The target was YsgA, a putative tRNA/rRNA methyltransferase from Bacillota, or possibly one domain of it. Its site was a largely helical surface, with nonpolar side chains bordered by charged ones and by loops.

Target sequence: MKITSLTNAKVKQWSKYKEKKYREIDKKFLIEGEHLLQEAHKEGLIECVISVEENTSWDMYEHYEITSDIMKKLSSSVSGSNIMALCHYSEQKETYGKKIIILDDVQDPGNLGTIIRSALSFGYDSIILSKGCADVYNEKVIRSTQGACFHIPVFRKDLQEVLTDFKQQGIAVYGTALKNAIDLQELKVKTPYAFVFGNEGQGVSQGILNRCDKLVKIEMETFESLNVAVAAGICMYTCNH

The starting design was a minibinder of 71 residues: GLTAEERFEARVKAFAAKLKAHADEQFDEMEREDPNMGPEERKRFLNRREYAMNDDELRDLARGMVAALGL

Here is the predicted structure of the unmutated complex.
């Protein structure tokens, strides 16, 4: 189907997904570029394909041919893309597994992307994001993960509710902190467990720290603040080794 | 001899190899824990292996860890 008008209802609908509010209402998001389409396809997330020119690689999907002007309106990339897809949010059962990462207001897409890819690499089962974290369905976050966010369960939750559930299920929760904390090297873990990492500037909120089973600290050689993605890597490596 | 920067990068390279070996071990363990994966589960597992950090990403993480811990 061809669409040539910027005022077409489909174009208006798709352009709303630049905003988190509308993504959350419809449980849909946009992706750009062949690589991300391939990754979303592997997970069965694609609803339809949107391209500037005729595309035969994706003819198993309903697709819309649009003008370059419409693509410019929809695209978030600087260099422009000639292909996009509308995707559904992943339907995931709320099962967290044995090794869990909890993020309390991690806001930088790069840090979030690195943590997601580290969790995949080091055998972690799921990631839980607080409401203040960068939105995993935001295009910058999706790009920073290189599509990895489609391949590990990522849940967006109220962390107080999560901690209540974990206490009831016997899932140990280890918060990262500088004060009143044991050295990470002294921590003995038993699955299932979760690590909590916090905001780039403020760390884990006190309300969350108060509910952790233990607080852990990373002994460092320098006075400089530790990047949250590096802290997560250290914890994931240390506790599996 | 090597400069301080060159010695630091050599330690980073060595530690990145340890991270890769650790990641590979985690995948081997996950595969052993579910030897009877269905086709859908195996497809998702293979996708996870494909999305493991590449050598450059492991090196960048290792650099941060070596700097922070004095490894």
């Amino acid at each position: 189907m061809k669409i040539t008008s910027l005022t077409n209802a489909k174009v208006k609908q798709w352009s709303k997904y630049k905003e988190k509010k509308y993504r959350e209402i419809d449980k849909k998001f946009l992706i750009e570029g062949e690589h991300l389409l391939q990754e979303a396809h592997k997970e069965g997330l694609i609803e339809c394909v949107i391209s500037v020119e005729e595309n035969t690689s994706w003819d198993m999907y309903e697709h819309y041919e649009i003008t370059s002007d419409i693509m410019k309106k929809l695209s978030s990339s600087v260099s422009g893309s000639n292909i996009m897809a509308l995707c559904h949010y992943s339907e995931q059962k709320e099962t967290y597994g044995k090794k869990i990462i909890i993020l309390d207001d991690v806001q930088d897409p790069g840090n979030l992307g690195t943590i997601i890819r580290s969790a995949l690499s080091f055998g972690y089962d799921s990631i839980i994001l607080s409401k203040g974290c960068a939105d995993v369905y935001n295009e910058k976050v999706i790009r920073s993960t290189q599509g990895a966010c489609f391949h590990i369960p990522v849940f967006r939750k109220d962390l107080q509710e999560v901690l209540t559930d974990f206490k009831q299920q016997g899932i140990a929760v280890y918060g990262t902190a500088l004060k009143n904390a044991i050295d990470l090297q002294e921590l003995k873990v038993k699955t299932p467990y979760a690590f909590v990492f916090g905001n780039e500037g403020q760390g884990v909120s006190q309300g969350i720290l108060n509910r952790c089973d233990k607080l852990v600290k990373i002994e460092m050689e320098t006075f400089e603040s530790l990047n949250v993605a590096v802290a997560a890597g250290i914890c994931m490596y240390t506790c599996n080794h | 001899g090597l400069t301080a920067e060159e010695r630091f990068e050599a330690r980073v390279k060595a530690f990145a190899a340890k991270l890769k070996a650790h990641a590979d071990e985690q995948f081997d363990e996950m595969e052993r824990e579910d030897p009877n994966m269905g086709p859908e589960e195996r497809k998702r597992f293979l996708n996870r292996r494909e999305y493991a950090m590449n050598d450059d990403e492991l090196r960048d993480l290792a650099r941060g860890m070596v700097a922070a811990l004095g490894l």

All structures and binding outcomes here were predicted by a model, and none was measured in an experiment.

The binder's first helix lay along the target's S121, F122 and Y237. Its second helix met target E39, K42, L120 and H151, the following loop crossed target R117 to S121, and its third helix reached target G233 and I234. A script chose the swaps, always in the binder, and each design was made from and compared with the best design so far.

The first design was E57R+L61R, both in the third helix. E57 had formed a salt bridge with the target's R117, and L61 had rested on its F122 and G233. The pair was predicted to be severely damaging. R57 paired with target E39 instead, R61 kept only F122, and binder A23 came away from target S121 and F122. Reversing a paired charge and putting a charge on a nonpolar patch could each have been costly.

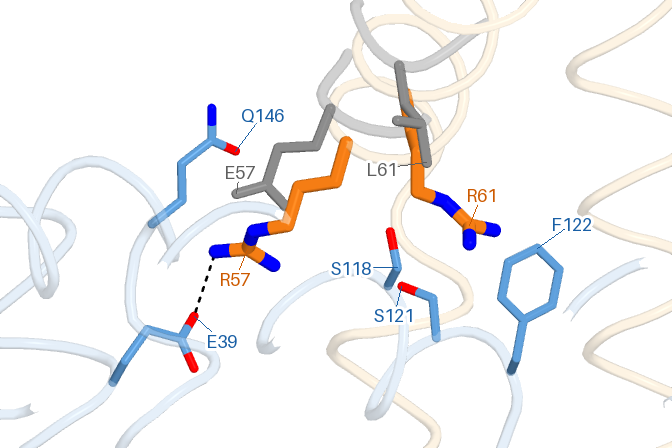
E57R+L61R near target E39, S118, S121, F122 and Q146, with the old binder laid onto the new pose, old side chains in gray, new ones in orange and target residues in blue. Each close-up shows one of several predicted models, with close polar atoms joined by dashes; the text counts only contacts that most of the models share.

R48W replaced a second-helix arginine that lay against the target's L120 and hydrogen-bonded to the backbone of its Y124. By the model, this design was much less likely to bind. No reliable pose emerged, so its contacts could not be read. A rigid indole probably could not reproduce arginine's flexible stem and far-reaching polar tip.

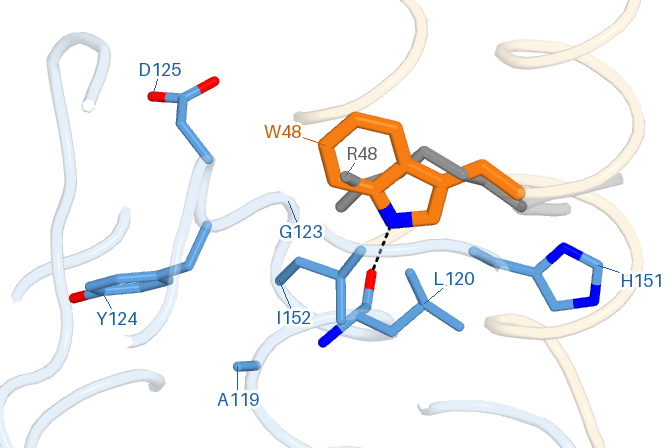
R48W beside target L120, G123, Y124, D125 and H151.

In F27Y+L69S, the first-helix F27 had touched the target's S121, and L69, near the binder's end, had covered target I234. The design underperformed in silico. Y27 hydrogen-bonded to the backbone of target L120, while S69 only grazed target E219, E221 and I234. The new bond may not have repaid the lost nonpolar cover, though neither swap was tested alone.

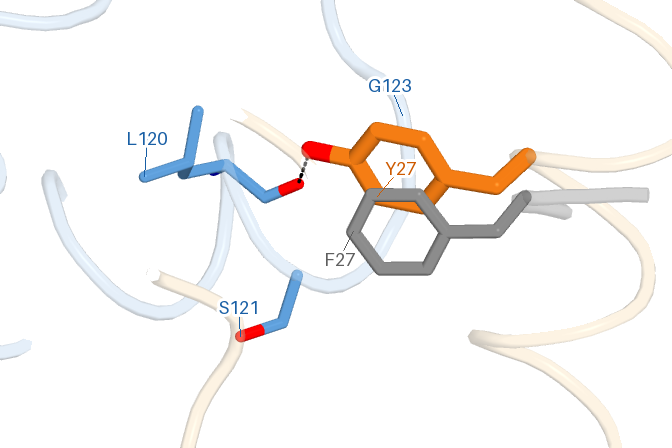
F27Y with target L120, S121 and G123.

R44E+R48F changed R44, which had no lasting contact with the target, along with R48, the partner of target L120 and Y124. It scored far below the starting design. Again the model could not place the binder with confidence. R44E may have contributed, but the result fitted the idea that an aromatic ring was a poor substitute for arginine at position 48.

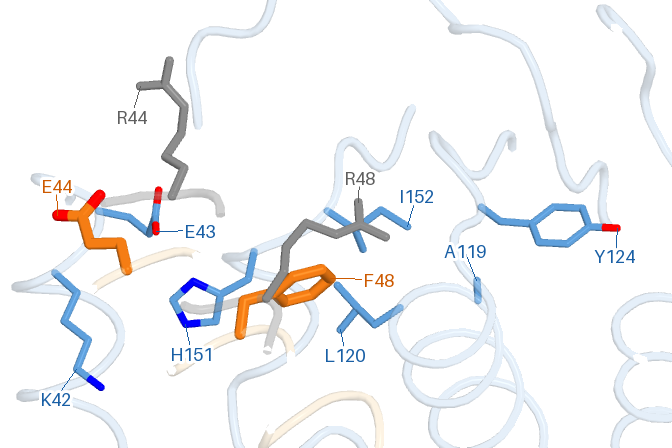
R44E+R48F laid onto the earlier design's pose, near target K42, E43, L120, Y124 and H151.

E29K+M65I combined a swap at E29, which had no steady partner on the target, with one at M65, which had spanned target G233, I234 and Y237. It outperformed the starting design in silico, and both swaps were carried forward. K29 still had no steady partner, and I65 touched only target I234. A compact, less flexible side chain may have suited that spot, or the charge change may have helped, but the contacts did not explain the gain.

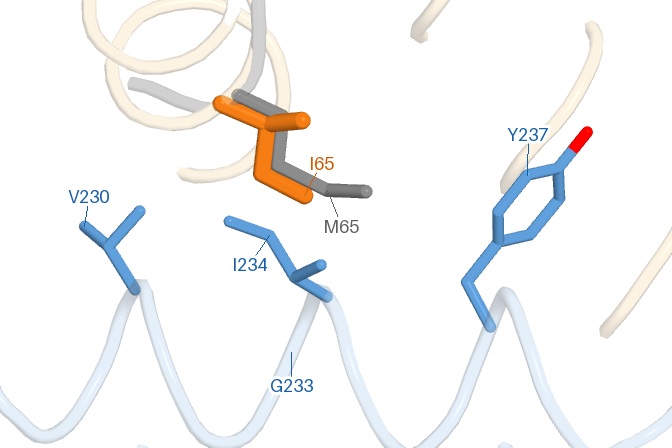
M65I among target V230, G233, I234 and Y237.

Next came M30R+E40G, at two positions that had made no persistent contact with the target. This design was more likely to bind, by the model, and became the best design so far. R30 formed a salt bridge with target D125 and a hydrogen bond to the backbone of target G123, despite lying near the positive K99. G40 stayed out of contact, while binder K29 and D34 found target N240 and K98, respectively. New polar links at the rim were a plausible reason, although the share owed to E40G was unknown.

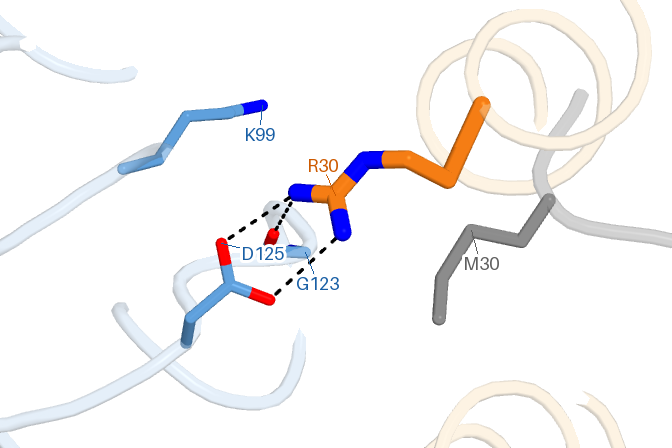
M30R with target K99, G123 and D125.

A23L+L69P altered the small A23, tucked against the target's S121 and F122, and L69, on its I234. The design underperformed badly in silico. The pose shifted: L23 still met S121 and F122, but binder H22 lost F122, and P69 moved to target M220 and E221. Extra bulk at position 23 may have displaced the first helix, and proline may have distorted the end of the third.

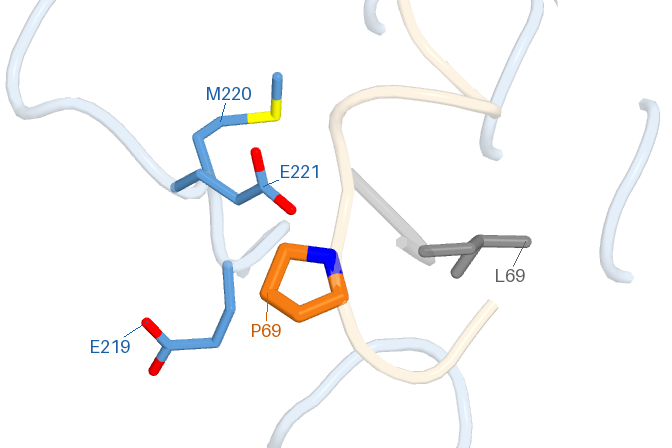
L69P near target E219, M220 and E221, with the old binder laid onto the new pose.

A23E+I65A changed the same alanine on target S121 and F122, together with the isoleucine on target I234. The model made binding much less likely. It offered no dependable pose. A carboxylate in a tight space and a shortened nonpolar side chain were both reasonable suspects.

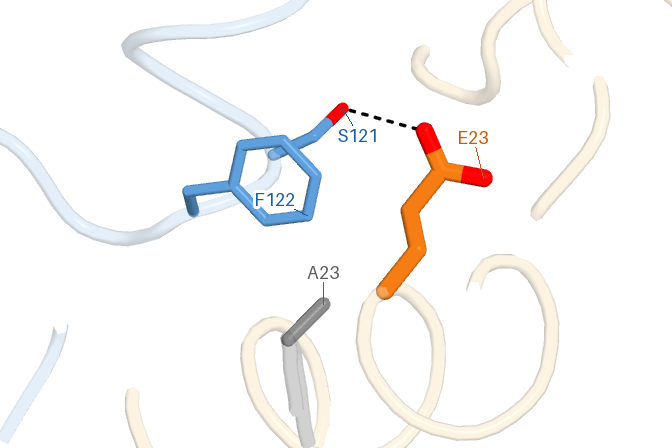
A23E beside target S121 and F122.

In F15I+L69S, F15 had leaned on the target's Y237 and L69 on its I234. This design scored far below the best design so far. Neither new residue held a steady contact, and the salt bridges from binder D34 to target K98 and from binder R48 to target D125 disappeared. Giving up nonpolar contact from both the first and third helices probably loosened that end of the interface.

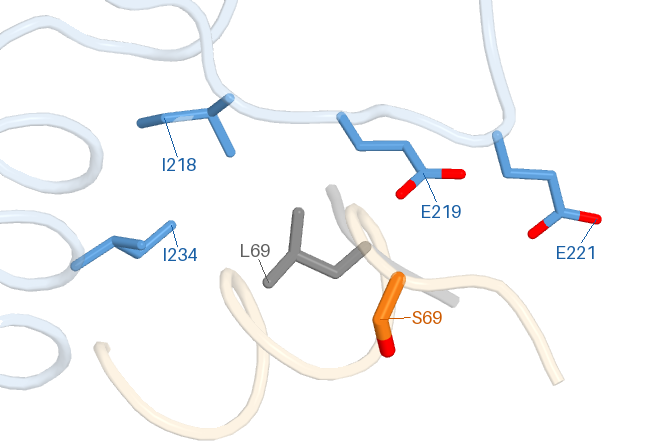
L69S near target I218, E219, E221 and I234.

Y51A removed a second-helix tyrosine that had hydrogen-bonded to target E39, K42 and H151 and pressed against target L120 and A148. The swap was predicted to be advantageous and was kept. A51 touched just L120 and H151, while binder L19 gained target F122, and binder H22 and Q26 settled against target N240. Perhaps the ring had kept the binder from seating well, or its hydrogen bonds had not paid for shielding charged groups from water. A well-connected residue was not necessarily a helpful one.

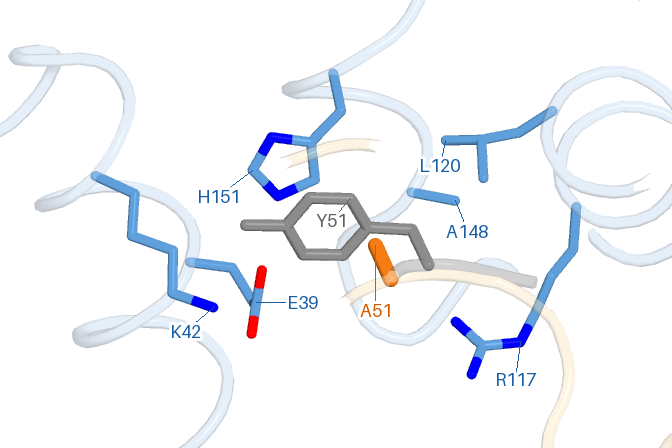
Y51A with target E39, K42, R117, L120, A148 and H151.

A23K+L61I involved two residues that shared the target's F122, with A23 also touching target S121 and L61 touching target G233. The combination was predicted to be highly damaging. No trustworthy pose was found. Lysine was the third larger residue to fare poorly at position 23, always alongside another swap, which suggested limited room. Isoleucine, branching nearer the backbone than leucine, may also have fitted badly.

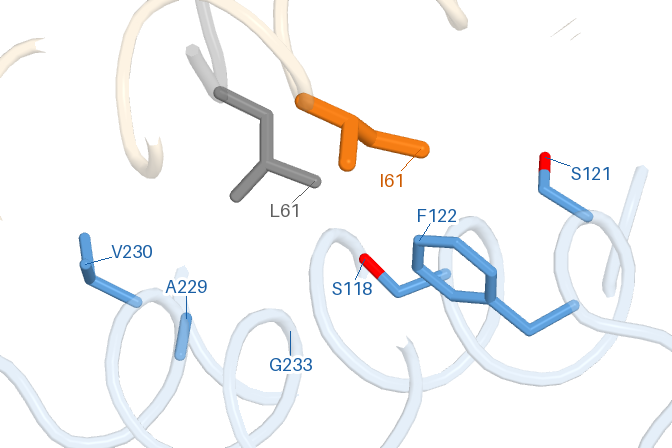
L61I among target S118, S121, F122, V230 and G233.

F15V+M53L changed the phenylalanine on target Y237 and the loop residue M53. That methionine had stretched across target R117, S118, S121 and F122, with a backbone hydrogen bond to S121. The design scored far below the best design so far. Neither V15 nor L53 stayed in touch with the target. Valine probably lacked the ring's reach, and branched leucine may have been unable to lie where the slender methionine had.

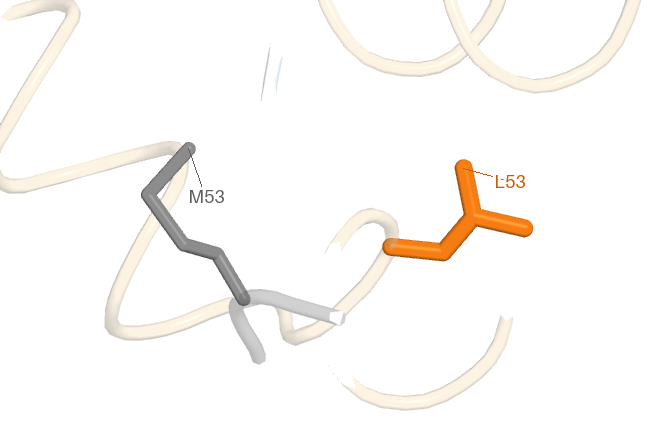
M53L with the old binder laid onto the new pose and no target residue near enough to draw.

N54D put a negative charge on a loop residue that had only brushed the target's R117. It was predicted to be tolerated, with essentially no change, and was not adopted. D54 remained at the fringe of R117 and formed no salt bridge, which probably explained why the opposite charge brought no benefit.

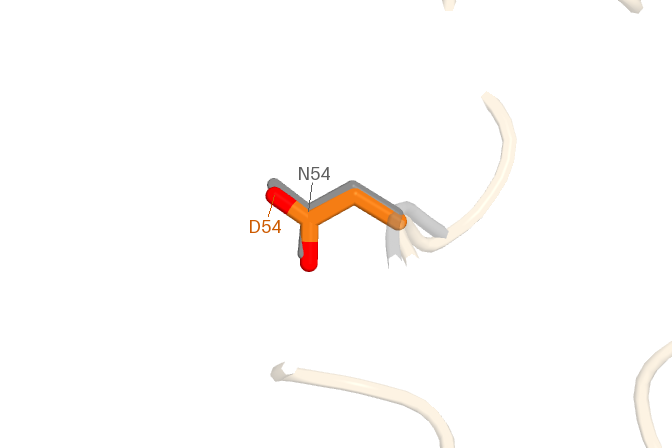
N54D, with no target residue close enough to appear.

In E50R+L69D, E50 had formed a salt bridge with the target's K42, and L69 had covered its I234. Binding became much less likely, by the model. R50 paired with target E39 but sat close to the like-charged K42. D69 left I234 and skimmed target M220 and E221, and binder A23 lost target S121 and F122. Each swap had put a charge near one of the same sign, a likely source of the penalty.

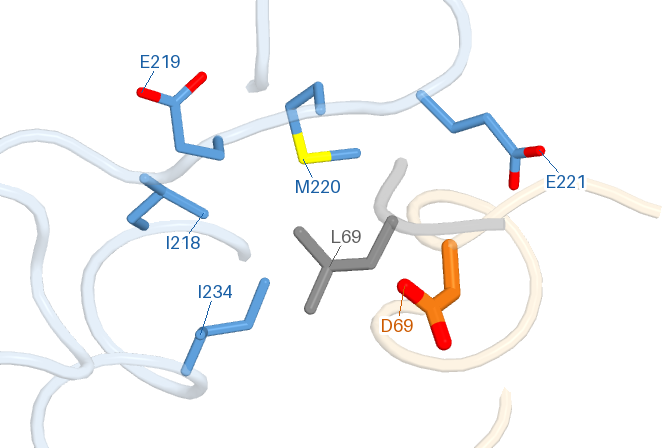
L69D near target I218, E219, M220, E221 and I234.

L61F enlarged the leucine that sat on target F122 and G233. It underperformed by a wide margin in silico. F61 kept both partners and added target S118, but binder A23 lost target S121. The ring may have wedged the surfaces apart. Taken with the arginine and isoleucine designs, this single swap suggested that the position needed leucine's shape as well as its nonpolar character.

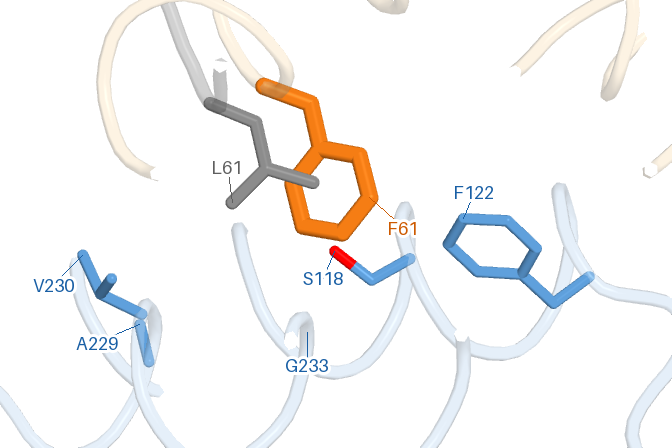
L61F with target S118, F122, A229, V230 and G233.

M53V+I65Q changed the methionine lying across target R117, S118, S121 and F122, and the isoleucine on target I234. The predicted damage was large. V53 had no stable contact, Q65 only glanced off target F122, G233 and I234, and binder A23 and Q26 both lost F122. A branched residue at position 53 had again lost hold of the target, and a polar amide was probably poor cover for I234.

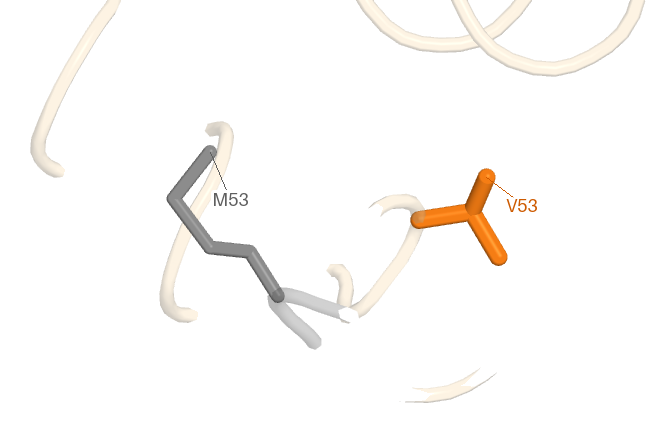
M53V with the old binder laid onto the new pose and no target residue within drawing range.

N54Q lengthened the asparagine at the fringe of target R117. The design scored level with the best design so far, which stayed in place. Q54 made the same faint contact, consistent with a position that contributed little to the interface.

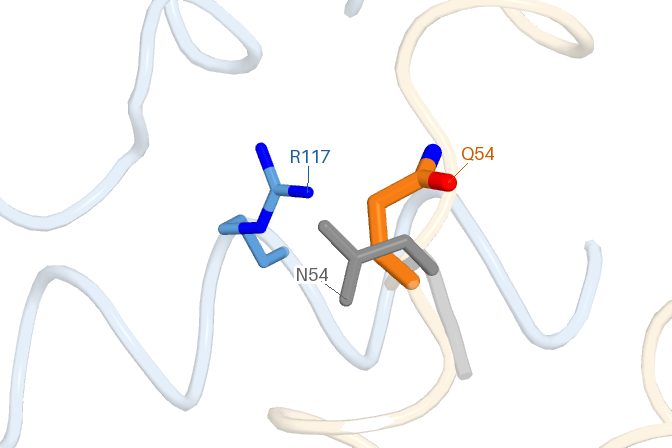
N54Q beside target R117.

L69M exchanged the leucine on target I234 for methionine. The model found it about as likely to bind, and leucine was retained. M69 still lay on I234, unlike serine, proline or aspartate before it, suggesting that a sizeable nonpolar side chain was enough here.

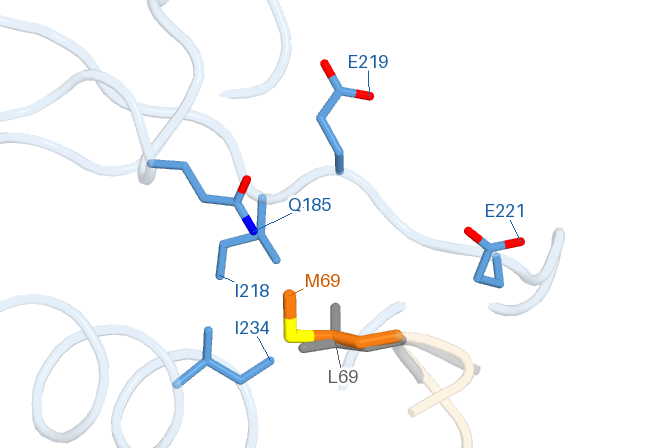
L69M with target Q185, I218, E219, E221 and I234.

The best design overall was the one completed by Y51A, carrying E29K+M30R+E40G+Y51A+M65I. It scored far above the starting design, and its interface was predicted with confidence. The rim contacts seen earlier for binder K29 and R30 were not among its steady ones, so their role remained uncertain.

Final sequence: GLTAEERFEARVKAFAAKLKAHADEQFDKREREDPNMGPGERKRFLNRREAAMNDDELRDLARGIVAALGL

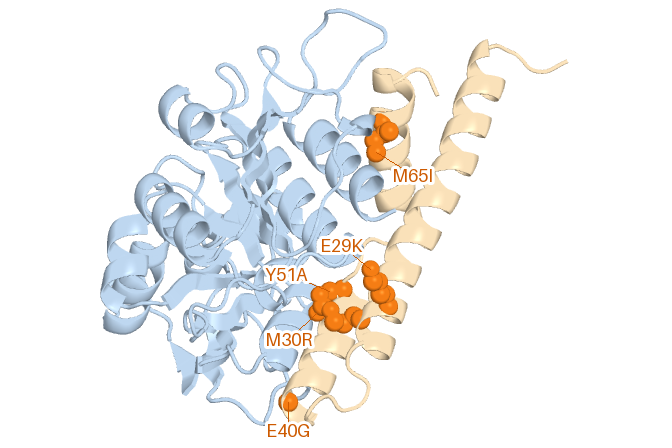
The whole final complex, with the target in pale blue, the binder in pale orange and side chains that differ from the start as orange spheres.

The predictions favored a closely fitted, mostly nonpolar core around the target's S121 and F122, supplied by a small A23, an unbranched M53 and a leucine at binder position 61. They also favored an aromatic F15 on target Y237, and nonpolar cover for target I234 from I65 and either leucine or methionine at position 69. Against target L120 and H151, arginine was preferred at binder position 48 and alanine over tyrosine at 51. Binder E50 and E57 complemented target K42 and R117, while position 54 accepted both polar alternatives tried.

The predictions argued against aromatic rings at binder positions 48 and 61, larger residues at 23, branched ones at 15 and 53, small or polar ones at 65 and 69, and reversed charges at 50 and 57. The evidence was clearest for positions 48, 51, 54 and 61, where swaps were tested alone, while the other warnings rested on paired swaps.